Client: The target is a bacterial CinA C-terminal domain-containing protein: MEASLLEERARRVLEACRRSGERLALVEASTGGLVCASLTDLAGASAVVERGFVPYSNEAKTEQLGVPVELMVAHGAVSEQVALALALGALARSQATLALAETGIAGPSGGSEAKPVGLVYLAVTRRDGTHVTERHVFTGDRKAIRRAAAARGLELVLTVLERR

The starting nanobody, numbered sequentially, is: QVQLVESGGGLVQPRGSLRLSCAASGFTSSILLMSWYRQAPGKEREMVSTIIILFGLTNYSDSVKGRFTISRDNAKNTVYLHMNSLKPEDTAVYYCNALTYNGNPWGQGTQVTVSS

The two are predicted to dock like this:
Amino acid sequence: MEASLLEERARRVLEACRRSGERLALVEASTGGLVCASLTDLAGASAVVERGFVPYSNEAKTEQLGVPVELMVAHGAVSEQVALALALGALARSQATLALAETGIAGPSGGSEAKPVGLVYLAVTRRDGTHVTERHVFTGDRKAIRRAAAARGLELVLTVLERR
Amino acid sequence: QVQLVESGGGLVQPRGSLRLSCAASGFTSSILLMSWYRQAPGKEREMVSTIIILFGLTNYSDSVKGRFTISRDNAKNTVYLHMNSLKPEDTAVYYCNALTYNGNPWGQGTQVTVSS
């Protein structure tokens, strides 16, 4: 079920980006590259996927994407603020016109009452200032949470492309 | 929590120049990106220029590239739009917009009129 959903959404994203001339950058923390892999499984991905970042540590979020340390101290690495900063950093550090960023808690550990396991923030930004963020608490085990976040991230990209 | 006030609009001759200002106040440390948009009568609001504050990265619409420049004075929390080689097609209300981690406020706009 999850694999066919990811493939379906990845195909739709590639087609929508190709049609609109968008180049996509991906920033994946807890999804670990699953979004990028889902897109690059498909023929024609090189016309759309500009690059991917997997800033798995907080240090990598700063080094690769320019996320200020004080932002992560203030809000945590799993936050709307950091997701948005990651997506904007991807635009600044690439030639992409559109960026999707994800940061979350896939578990089984790492959650708290305020930030439970399954908490994921998604951000999509475009160079023209267009942006959308989402907060989700996905259910299931580590693999289920990562796959749900990837599938939702792809759907969020489609939503932004259709609003043009 | 972030307020934006534009200024500097007016009437100008073709091929003339203007500088627009957008002063930001309130929680300005939350600002990630600032933009200029414009809206001509009967047209949709369109992006003119953006600056990603954290990185100083600027972008321009194709219609203004080479003629307009966006810049920022960090000490004054002010973003400028330097408009050169103005054309009648540039006539519009120009709006400042900020992307913050808590909202996406707009200014009230400033009129630019390029006489034909």
């Amino acid at each position: 079920m999850e694999a066919s959903l990811l493939e379906e959404r990845a195909r739709r994203v590639l087609e929508a980006c190709r049609r609109s001339g968008e180049r996509l950058a991906l920033v994946e923390a807890s999804t670990g590259g699953l979004v990028c892999a889902s897109l690059t499984d498909l023929a024609g991905a090189s016309a759309v996927v500009e690059r991917g970042f997997v800033p798995y540590s907080n240090e990598a979020k700063t080094e690769q994407l320019g996320v200020p340390v004080e932002l992560m101290v203030a809000h945590g690495a799993v936050s709307e603020q950091v997701a948005l900063a990651l997506a904007l950093g991807a635009l600044a550090r690439s030639q992409a016109t559109l960026a999707l960023a994800e940061t979350g808690i896939a578990g089984p550990s790492g959650g708290s009452e305020a930030k439970p396991v399954g908490l994921v923030y998604l951000a999509v930004t475009r160079r023209d200032g267009t942006h959308v963020t989402e907060r989700h608490v996905f259910t299931g085990d580590r693999k289920a949470i990562r796959r749900a976040a990837a599938a939702r991230g792809l759907e969020l990209v489609l939503t932004v492309l259709e609003r043009r | 929590q972030v307020q934006l006030v534009e200024s500097g609009g007016g009437l100008v001759q073709p091929r003339g120049s203007l500088r627009l200002s957008c002063a930001a106040s309130g929680f300005t440390s939350s600002i990630l990106l600032m933009s200029w948009y414009r809206q001509a009568p009967g047209k949709e609001r369109e992006m003119v220029s953006t600056i990603i504050i954290l990185f100083g990265l600027t972008n321009y619409s194709d219609s203004v590239k080479g003629r307009f420049t966006i810049s920022r004075d960090n000490a004054k929390n002010t973003v400028y739009l330097h408009m050169n080689s103005l054309k009648p097609e540039d006539t519009a209300v120009y709006y400042c917009n900020a992307l913050t981690y808590n909202g996406n406020p707009w200014g009230q706009g400033t009129q630019v009129t390029v006489s034909s």

Consultant: The structures here are modelled, so every effect on binding is a prediction, not a measurement.

Client: Does L32Y in CDR1 make this binder stickier to the target?

Consultant: Yes, it is predicted to be stickier. Leucine rests against the target's helical L84 and L88. Tyrosine keeps both, adds Q81 and A85, and hydrogen-bonds to the Q81 backbone. Covering more of the helix probably helps. This mutant becomes the reference.

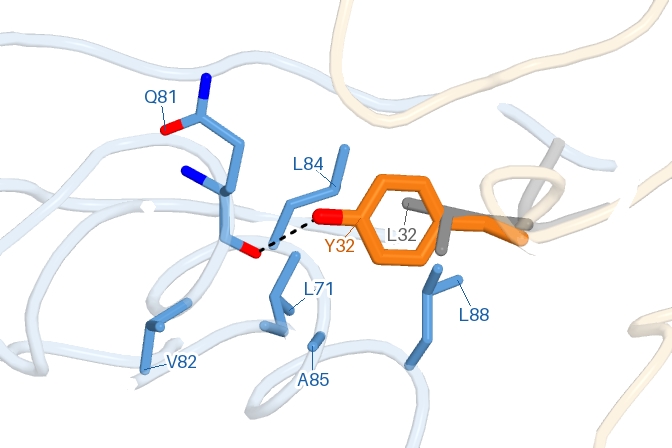
L32Y beside target Q81, L84, A85 and L88, with the old side chain gray, the new one orange and target residues blue. In every panel, a dashed line is a polar contact in that particular model; the text counts only contacts that most of the models share.

Client: Judge the Y32F mutant: does binding drop?

Consultant: Yes, predicted binding drops, and the model cannot place the binder reliably. Phenylalanine lacks the hydroxyl that can bond to the target's Q81 backbone, so the ring alone may be a poor fit. Y32 stays.

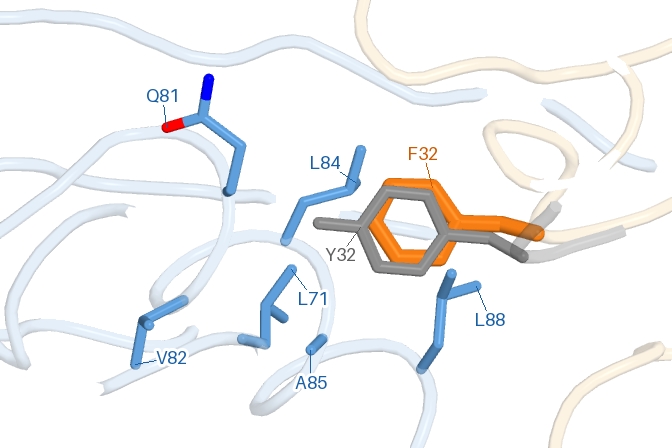
Y32F with target Q81, L84, A85 and L88.

Client: Could T50Y in CDR2 weaken the interaction?

Consultant: Yes, it is expected to weaken it greatly. Threonine hydrogen-bonds to the backbone of the target's loop residue R127. Tyrosine gives no dependable pose, perhaps because it is too bulky so near that loop. T50 stays.

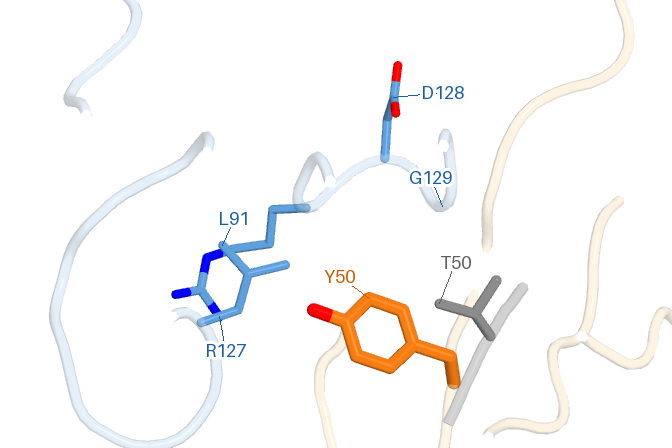
T50Y near target R127, D128 and G129.

Client: Would L99E in CDR3 help or hurt?

Consultant: Hurt, the prediction says. Leucine lies against the target's L84 and H131, whereas glutamate only grazes H131, and the binder shifts. Its Y32 gives up target Q81 and A85 for a hydrogen bond to H131, while its L54 and F55 pick up target L88 and L91, respectively. These gains apparently cannot offset putting a charge on a greasy patch. L99 stays.

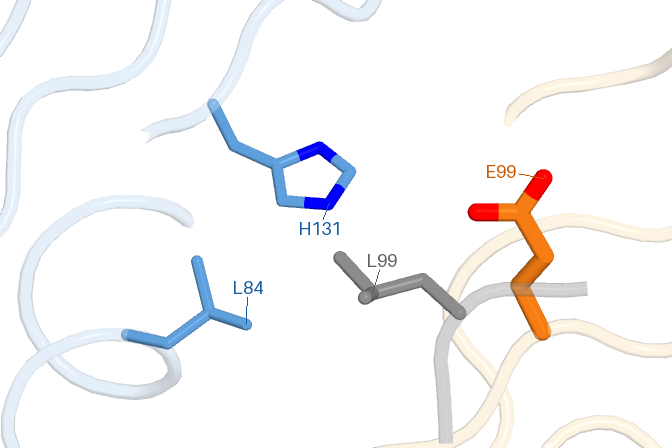
L99E with target L84 and H131.

Client: Could L54E in CDR2 boost binding?

Consultant: No, it is predicted to reduce binding sharply. Leucine sits on the target's P68, and glutamate leaves the pose uncertain. A proline ring offers nonpolar surface and nothing to balance a charge, which may explain the loss. We keep L54.

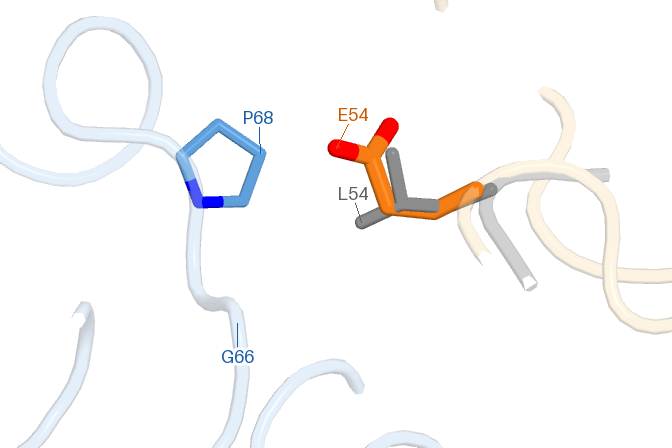
L54E beside target G66 and P68.

Client: Categorise Y32M: affinity-enhancing, affinity-reducing or affinity-neutral?

Consultant: Roughly neutral, as computed. Methionine retains the target's L84, A85 and L88 but loses Q81, so that hydrogen bond is not essential. A flexible chain may settle onto the helix in a way phenylalanine cannot. The reference keeps Y32.

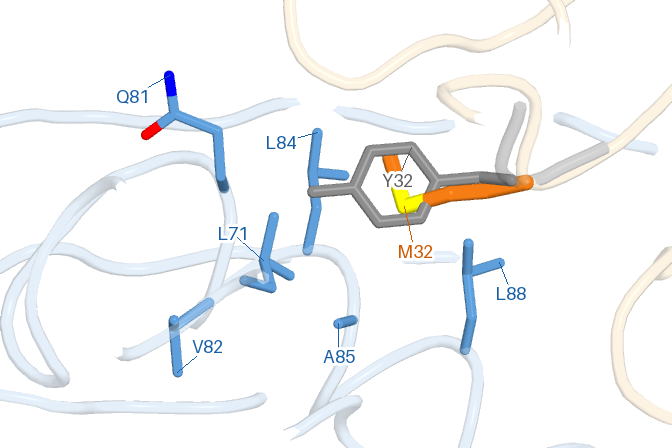
Y32M with target Q81, L84, A85 and L88.

Client: Does L99I make the binder stickier?

Consultant: No, far less sticky in the prediction, with no trustworthy pose. Isoleucine is as greasy as leucine but branches nearer the backbone, so the fit against the target's L84 and H131 seems to depend on shape too. L99 stays.

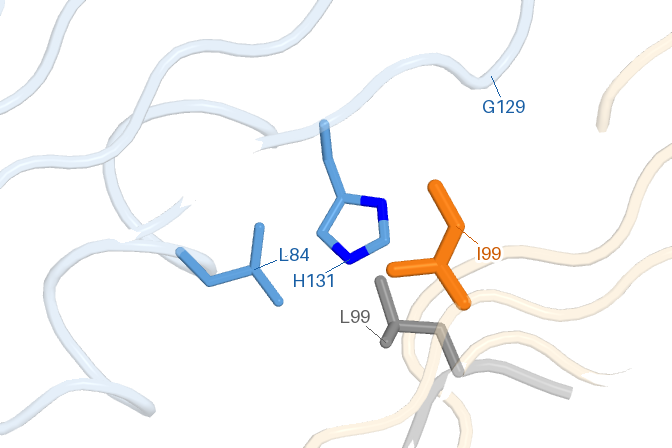
L99I near target L84, G129 and H131.

Client: Judge Y101W in CDR3: does binding drop?

Consultant: No, predicted binding climbs. Tyrosine touches the target's L71 and Q81. Tryptophan keeps L71, reaches E70 and hydrogen-bonds to Q81 through its own backbone. Binder T50 loses its bond to target R127, but the broader ring and new bond plausibly outweigh that. This mutant, carrying Y32 and W101, is now the reference.

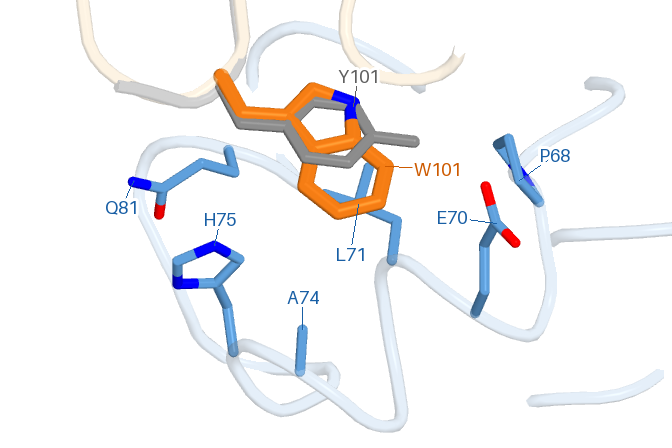
Y101W among target E70, L71, H75 and Q81.

Client: Could F55E in CDR2 weaken the interaction?

Consultant: Yes, it is expected to weaken it severely. Phenylalanine lies across the target's G66, G89 and A92, whose minimal side chains let a flat ring approach closely. Glutamate yields no credible pose, and its charge probably suits that surface poorly. F55 stays.

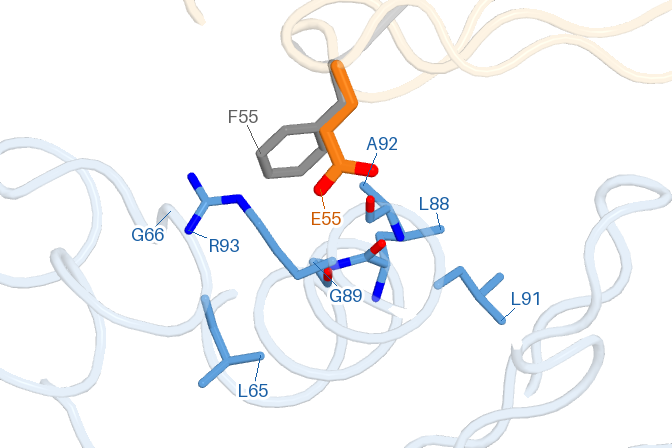
F55E, laid onto the earlier design's pose, near target G66, G89 and A92.

Client: Would N102R in CDR3 help or hurt?

Consultant: It is predicted to hurt. Asparagine just brushes the target's H75 and Q81, and arginine finds no lasting partner. Binder T50 gains contact with target D128, but binder W101 loses its backbone bond to Q81, which may be the real cost. N102 stays.

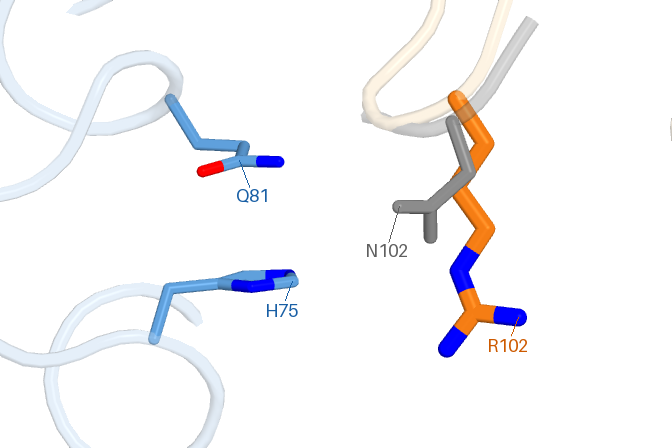
N102R near target H75 and Q81.

Client: Could F55M boost binding?

Consultant: No, predicted binding falls steeply, and the pose is unreliable. Methionine is uncharged and greasy, so charge cannot be the whole story here. The target's G66, G89 and A92 seem to want the flat ring. We keep F55.

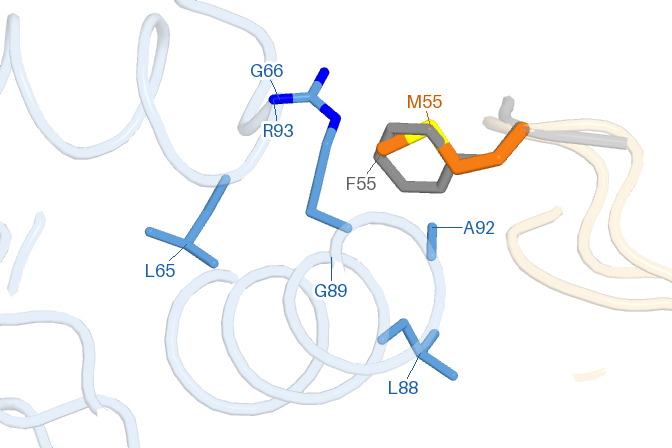
F55M with target G66, G89 and A92.

Client: How would you categorise I52V in CDR2?

Consultant: Strongly affinity-reducing, by prediction. Isoleucine only skims the target's L88, and the shorter valine holds no steady contact. So small a change in contact does not explain so large a loss. I52 stays.

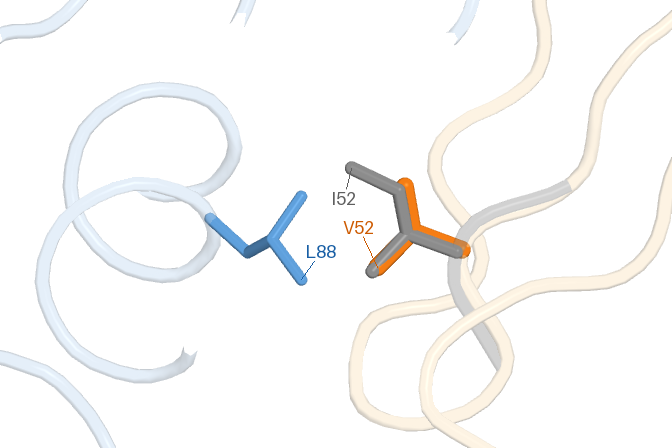
I52V beside target L88.

Client: Does L33Y in CDR1 make the binder stickier?

Consultant: No, it is modelled as less sticky. Leucine hardly reaches the target's L88. Tyrosine presses on L88 and G129 and hydrogen-bonds to H131 and the G129 backbone. The contacts look richer and leave the loss unexplained. The swap is dropped.

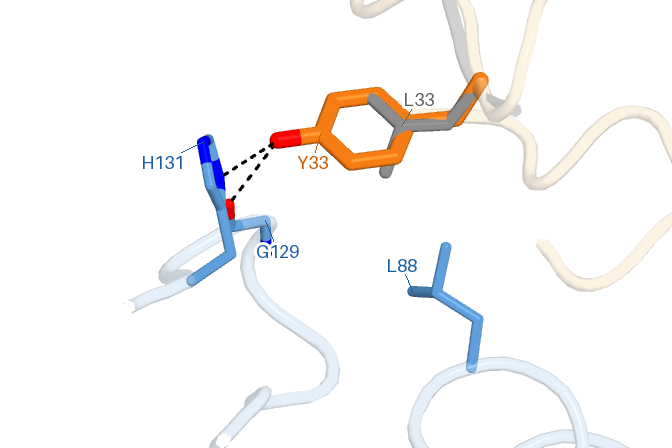
L33Y with target L88, G129 and H131.

Client: Judge F55L: does binding drop?

Consultant: Yes, predicted binding drops heavily, with no convincing pose. Like glutamate and methionine, leucine cannot stand in for phenylalanine over the target's G66, G89 and A92, strengthening the inference that the ring matters. F55 stays.

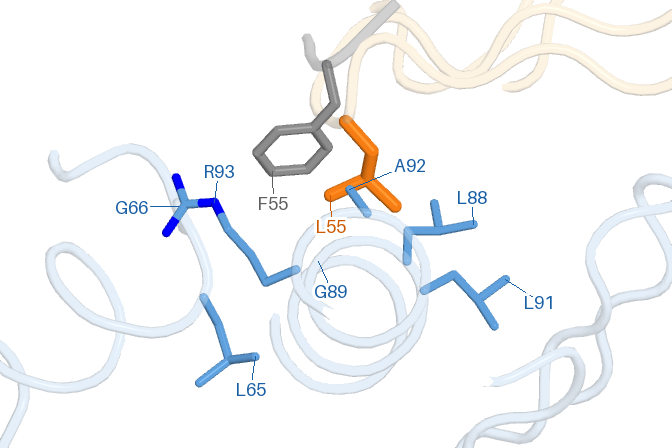
F55L, laid onto the earlier design's pose, near target G66, G89 and A92.

Client: Could L33M weaken the interaction?

Consultant: Unlikely; it is predicted to strengthen it. Methionine trades leucine's faint touch on the target's L88 for packing against G129 in a strand. A slim, flexible chain may fit where the bulkier tyrosine is awkward. M33 joins Y32 and W101 in the new reference.

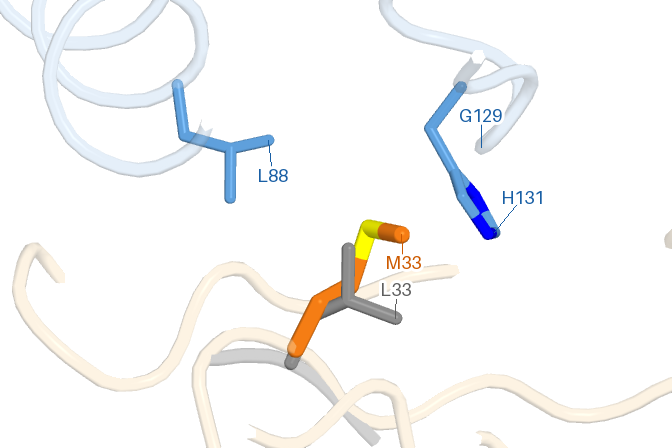
L33M with target L88, G129 and H131.

Client: Would M34I in CDR1 help or hurt?

Consultant: Neither, really, in the prediction. Neither side chain makes steady contact with the target, which fits the level result. M34 stays.

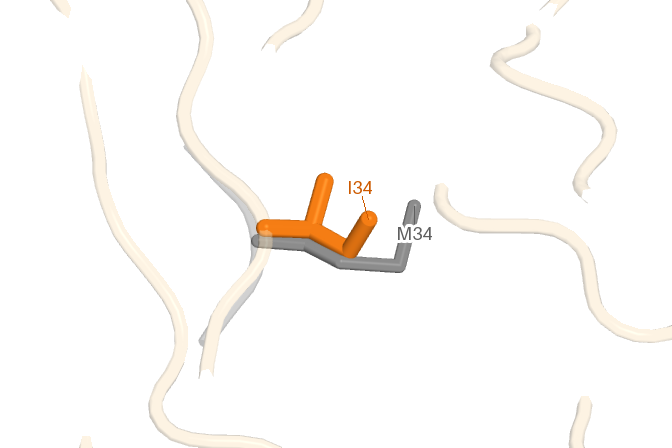
M34I, with no target residue close enough to be drawn.

Client: Which design comes out best?

Consultant: The one combining L32Y, L33M and Y101W. It is predicted to bind far better than the start, with moderate confidence in the modelled interface. Its sequence is: QVQLVESGGGLVQPRGSLRLSCAASGFTSSIYMMSWYRQAPGKEREMVSTIIILFGLTNYSDSVKGRFTISRDNAKNTVYLHMNSLKPEDTAVYYCNALTWNGNPWGQGTQVTVSS

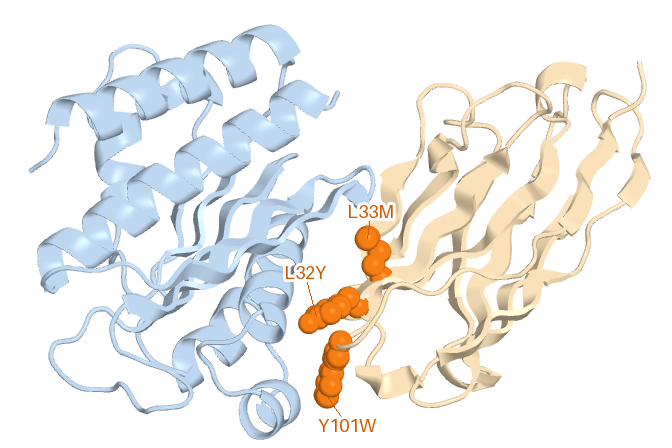
The whole final complex, with the target pale blue, the binder pale orange and the side chains changed by L32Y, L33M and Y101W as orange spheres.

Client: What does this target want from a binder?

Consultant: The predictions favor well-shaped, largely nonpolar side chains on its helices. In CDR1, that means tyrosine, or about equally methionine, at 32 over target L84, A85 and L88, and methionine at 33 against G129. In CDR2, they favor phenylalanine at 55 over target G66, G89, A92 and R93, leucine at 54 on P68, and isoleucine at 52 on L88. In CDR3, they favor leucine at 99 on target L84 and H131, and tryptophan at 101 against E70, L71 and H75, with its backbone bonded to Q81. Binder M47, L57 and N59 also contact the target's R127–D128 loop, though no swap tests them.

The predictions disfavor glutamate at binder positions 54, 55 and 99, arginine at 102, and tyrosine at 33 or 50. Even mild swaps such as Y32F, I52V, F55L and L99I are predicted to cost binding, so exact shape appears to matter alongside greasiness.